The starting design is a small helical binder that lays its second and third helices against the target, a DUF5615 domain-containing protein from Chloroflexota. A loop and the fourth helix add further contacts. The structures and outcomes here are all computed predictions about the interface, not measurements.

Target sequence: MKEEDNKTPPKLLLDEHIWLYLAKLLREQGFDVTHVNEVDLVATPDNKIMEYAISKKMAVVTFNIKDYIPLAIQYVEDGKEHYGVVVSKELSRGELQKRVIKLLKNVTAEELMNSVRYL

Starting binder sequence: MSLFERYKKMALSVLEDIIENAKSLSFVETLELWDRIEEIIDELEKKSEEKAKQLLRIIGERYLNADVEEPEYSEEEREAYREYRRRRRRRQ

Binder Phe27 rests on the target's Glu90–Ser92 loop, and binder Trp34 on target Trp19, Arg93 and Gly94. In the third helix, Leu56 and Leu64 lie against the target's helices. Each new design builds on the best design so far, initially this one.

## Design 1

Do leucine in place of Phe27 and phenylalanine in place of Leu64 give the target a stronger predicted partner?

Prediction: No, a weaker one. Phe27 covers target Glu90, Leu91 and Ser92, whereas leucine reaches only Ser92. Phe64 keeps target Lys98 and Ile101 but loses Gln97. Either loss of packing could be responsible.

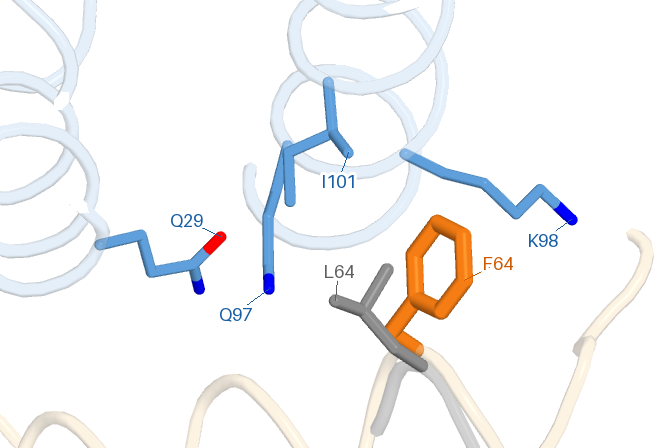
Phenylalanine in place of Leu64 near target Gln97, Lys98 and Ile101, with the old side chain gray, the new one orange and target residues blue. Dashes in these pictures mark polar contacts in a single prediction; some don't hold up in repeat predictions, and the text doesn't count them.

## Design 2

With phenylalanine in place of Val68 and glutamate in place of Arg82, is the binder expected to keep, gain or lose binding?

Prediction: Likely to lose much of it, with no reliable pose. Val68 had a backbone hydrogen bond to target Lys98, and Arg82 a salt bridge with target Glu90. Reversing that charge may cause repulsion, though the two effects cannot be separated.

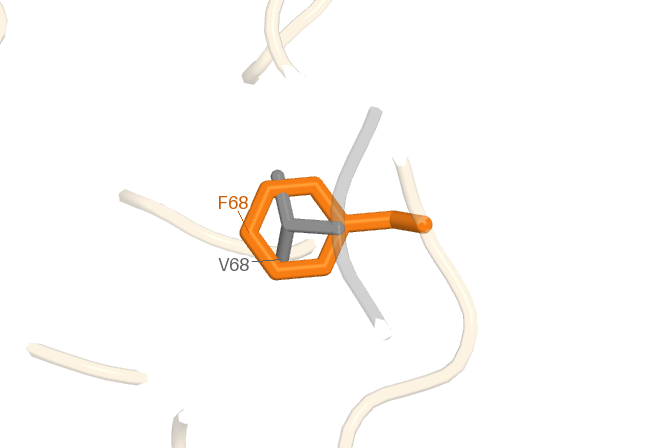
Phenylalanine in place of Val68, with no target residue near enough to draw.

## Design 3

Does arginine in place of Leu56 leave predicted binding better or worse?

Prediction: Worse. Leucine nestles against target Tyr21, Lys24 and Leu25. Arginine gains a salt bridge with target Glu28, but leaves Tyr21 and brings positive charge near Lys24. Binder Leu64 also loses packing. The site seems to suit a nonpolar side chain.

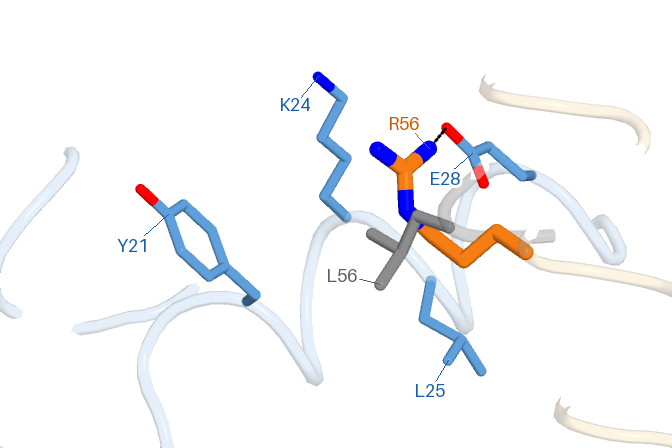
Arginine in place of Leu56, with target Tyr21, Lys24, Leu25 and Glu28.

## Design 4

Does tyrosine in place of Val68 make a stronger partner in the model?

Prediction: No, a far weaker one, whose placement is uncertain. This loop position bonded to target Lys98 through its backbone, which tyrosine also has, so the contacts do not explain the drop.

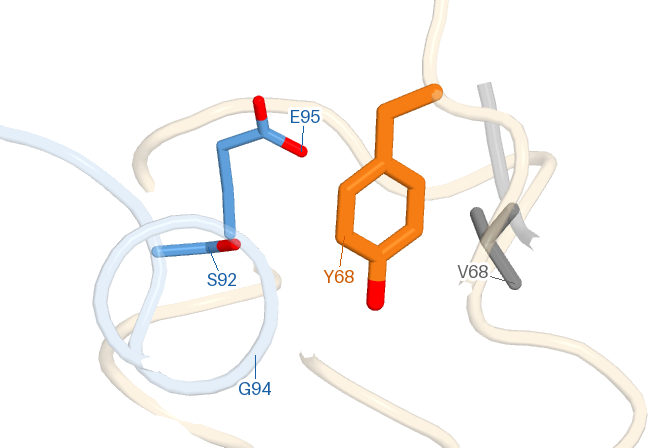
Tyrosine in place of Val68, laid onto the earlier pose near target Ser92, Gly94 and Glu95.

## Design 5

What is expected to happen to binding with aspartate in place of Leu31?

Prediction: A likely gain. Leucine, in the second helix, merely leans on target Arg93. Aspartate forms a salt bridge with it and adds a backbone hydrogen bond. The charge pairing apparently outweighs binder Arg85 leaving target His17 to sit near the similarly charged Arg93. This becomes the best design so far.

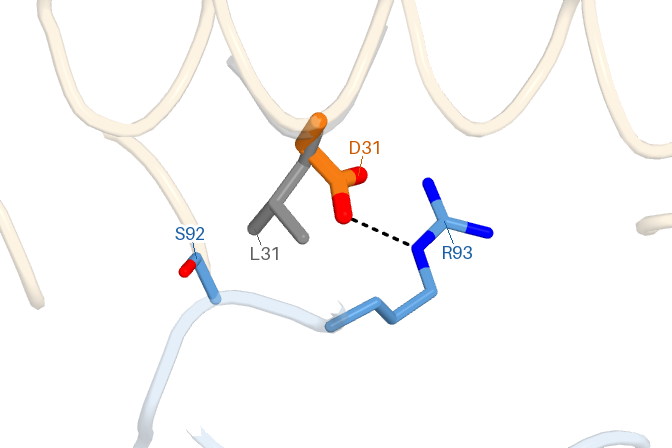
Aspartate in place of Leu31, beside target Ser92 and Arg93.

## Design 6

With Asp31 present, is modelled binding better or worse with arginine in place of Leu56?

Prediction: Worse. Arginine retains leucine's contacts with target Lys24 and Leu25 and reaches Glu28, but again puts like charges together at Lys24. The binder shifts, moving Phe27 off the target's Glu90–Ser92 loop and onto Arg93. Positive charge appears ill suited to position 56.

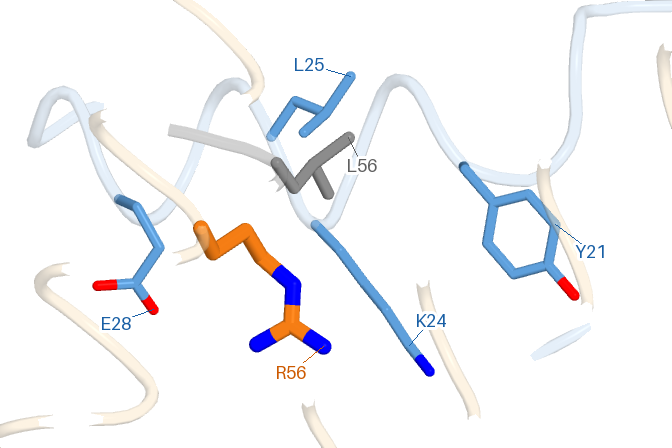
Arginine in place of Leu56, near target Tyr21, Lys24, Leu25 and Glu28.

## Design 7

Would glutamate in place of Trp34 and leucine in place of Glu61 offer a stronger predicted partner?

Prediction: No, a much weaker one, without a dependable pose. Trp34 spread its broad ring over target Trp19, Arg93 and Gly94, while Glu61 had no lasting contact. Losing the ring is the likelier cause, though it is not tested alone.

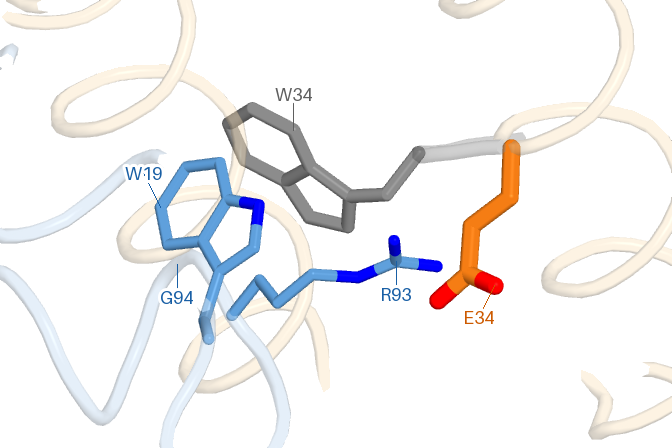
Glutamate in place of Trp34, laid onto the earlier pose by target Trp19, Arg93 and Gly94.

## Design 8

Is valine in place of Gly60 likely to keep, gain or lose binding?

Prediction: A large loss is likely, and the model cannot place the binder with confidence. Gly60 brings the third helix's backbone close enough to hydrogen-bond with target Gln97. There is probably no room for a branched side chain.

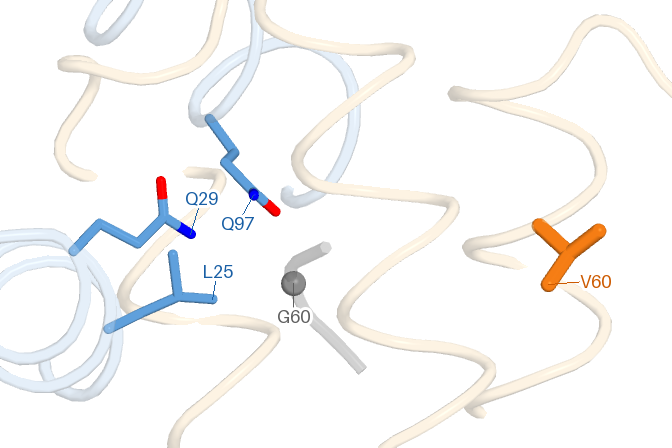
Valine in place of Gly60, laid onto the earlier pose among target Leu25, Gln29 and Gln97.

## Design 9

Do arginine in place of Glu38 and proline in place of Glu70 leave computed binding better or worse?

Prediction: Far worse, with no trustworthy pose. Glu38 touched target Tyr21 and paired with target Arg93, which arginine would tend to repel. In the binder's loop, proline cannot reproduce Glu70's side-chain hydrogen bond to target Ser92. Either could matter.

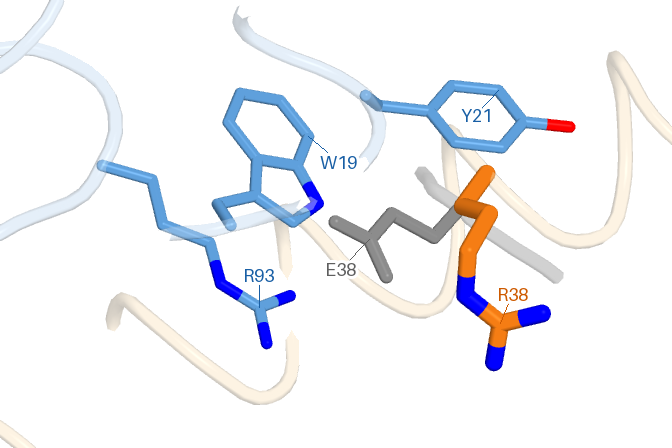
Arginine in place of Glu38, with target Trp19, Tyr21 and Arg93.

## Design 10

Do glutamine in place of Glu70 and asparagine in place of Arg78 make a stronger modelled partner?

Prediction: No, a far weaker one. Glutamine still hydrogen-bonds to target Ser92 and removes a like charge beside target Glu95. However, Arg78 reached from the fourth helix to target Lys89 and the backbone of Glu90, and the shorter asparagine only grazes Glu90. That lost reach is the more plausible cause.

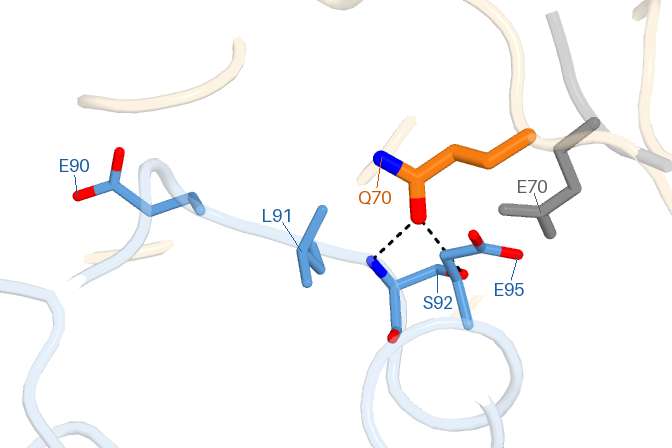
Glutamine in place of Glu70, near target Glu90, Leu91, Ser92 and Glu95.

## Design 11

With lysine in place of Glu32 and tyrosine in place of Val68, should we expect binding to hold, rise or fall?

Prediction: Likely to rise. Position 32 makes no persistent contact before or after, and Tyr68 keeps the backbone bond to target Lys98. Elsewhere, binder Tyr63 gains packing and hydrogen bonds with target Glu95. Tyr68 fared badly in Design 4, without Asp31 or Lys32, so its effect seems to depend on context. Neither substitution can take sole credit, and both are carried forward.

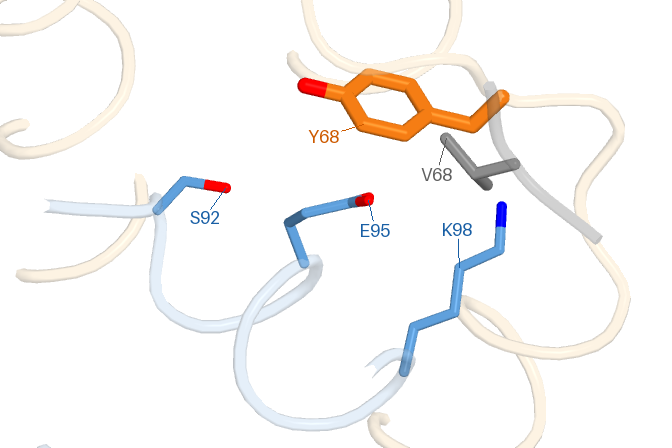
Tyrosine in place of Val68, with target Ser92, Glu95 and Lys98.

## Design 12

Is predicted binding better or worse with tyrosine in place of Phe27 and proline in place of Leu64?

Prediction: Much worse. Tyr27 hydrogen-bonds to the backbone of target Ser92 but gives up packing on Glu90 and Leu91. Pro64 loses target Lys98 and may distort the third helix. Salt bridges to target Lys24 and Glu28 also disappear.

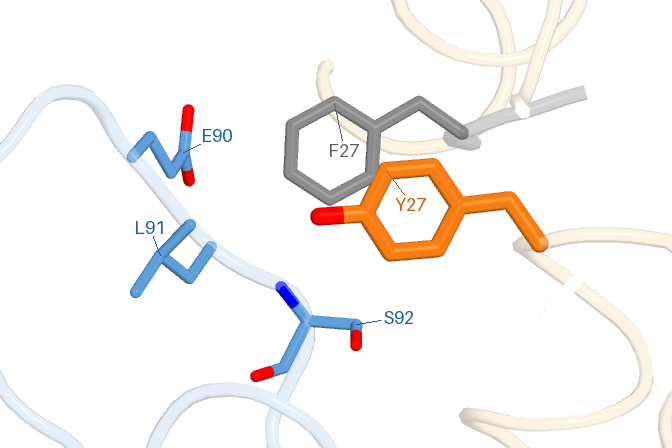
Tyrosine in place of Phe27, beside target Glu90, Leu91 and Ser92.

## Design 13

Does tyrosine in place of Phe27, on its own, yield a stronger predicted partner?

Prediction: No, a far weaker one. Tyrosine hydrogen-bonds to the backbone of target Leu91 and still touches Leu91 and Ser92, but leaves Glu90. Binder Leu56, Leu64 and Arg82 lose some packing too. The added hydroxyl seems to unsettle the ring's fit.

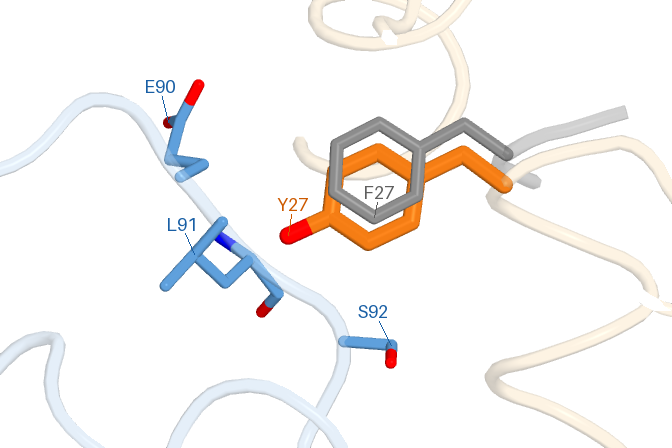
Tyrosine in place of Phe27, against the target's Glu90–Ser92 loop.

## Design 14

Are aspartate in place of Glu38 and phenylalanine in place of Tyr63 expected to keep, gain or lose binding?

Prediction: Likely to gain it. The shorter acid preserves the hydrogen bond to target Trp19, the packing on Tyr21 and the salt bridge with Arg93. Phe63 keeps target Gly94 but gives up Glu95 and Lys98, while binder Arg78 gains a salt bridge with target Glu90. These contacts do not clearly explain the gain or assign it to either substitution. Both join the best design so far.

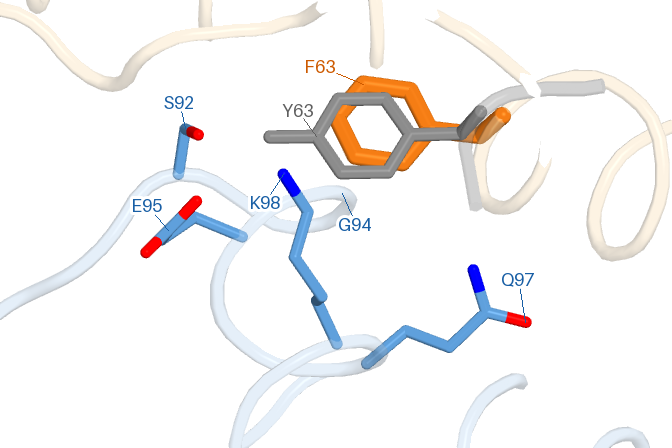
Phenylalanine in place of Tyr63, near target Gly94, Glu95 and Lys98.

## Design 15

Do valine in place of Phe27 and tyrosine in place of Thr30 make modelled binding better or worse?

Prediction: Far worse, and no convincing pose emerges. Valine is probably too small to cover the target's Glu90–Ser92 loop as Phe27 did. Thr30 only brushed target Ser92, and a bulky ring there may add crowding.

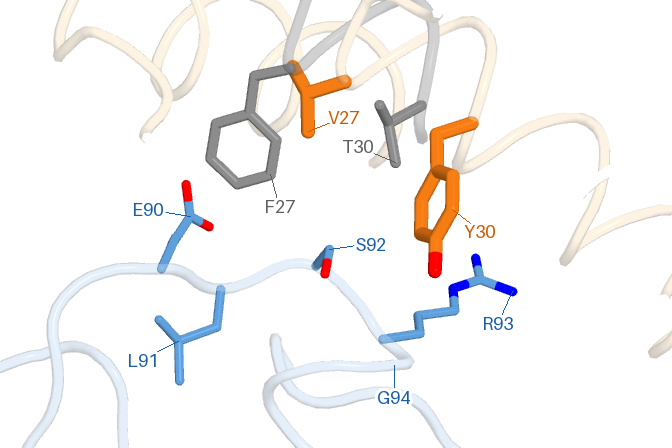
Valine in place of Phe27 and tyrosine in place of Thr30, with target Glu90 through Gly94.

## Design 16

Do phenylalanine in place of Trp34 and glutamate in place of Leu64 give the target a stronger computed partner?

Prediction: No, a much weaker one. The smaller ring keeps target Arg93 and Gly94 but misses Trp19. Glu64 stays on target Ile101 and forms a salt bridge with Lys105, yet loses Gln97 and Lys98. The new charge pair apparently cannot offset the combined loss of packing.

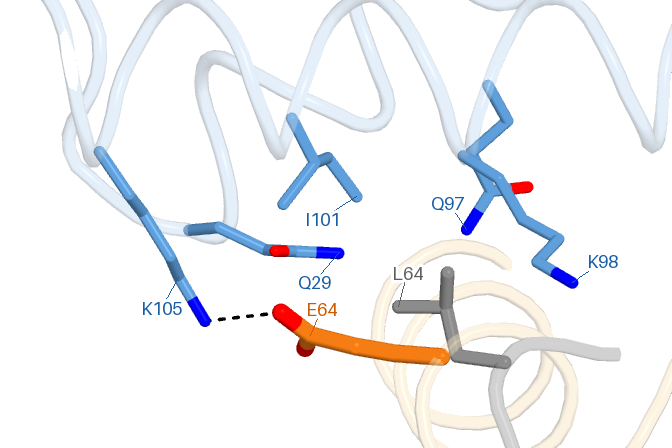
Glutamate in place of Leu64, with target Gln97, Lys98, Ile101 and Lys105.

## What the predictions favor

Design 14 is the best overall, carrying Asp31, Lys32, Asp38, Phe63 and Tyr68. It has a confidently modelled interface and is predicted to bind far better than the starting design.

Final binder sequence: MSLFERYKKMALSVLEDIIENAKSLSFVETDKLWDRIDEIIDELEKKSEEKAKQLLRIIGERFLNADYEEPEYSEEEREAYREYRRRRRRRQ

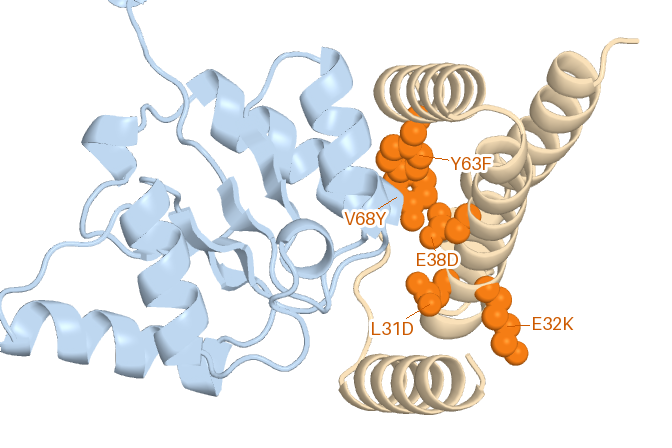
The final complex, with the target pale blue, the binder pale orange and side chains that differ from the start as orange spheres.

The predictions favor acids at binder positions 31, 35 and 38 around target Arg93, and arginines at 78 and 82 facing target Glu90. They favor phenylalanine at 27 on the target loop, tryptophan at 34 reaching target Trp19, and leucines at 56 and 64 against the target's helices. Glycine at 60 lets the backbone approach target Gln97. Some of these preferences rest on paired substitutions or contacts alone, and tyrosine at 68 appears to depend on its context.

The models argue against a hydroxyl or smaller side chain at 27, positive charge at 56, branching at 60, and reversing the charges that face target Arg93 and Glu90. A new hydrogen bond or salt bridge seldom seems to compensate for disrupting the packing at 27, 56 or 64.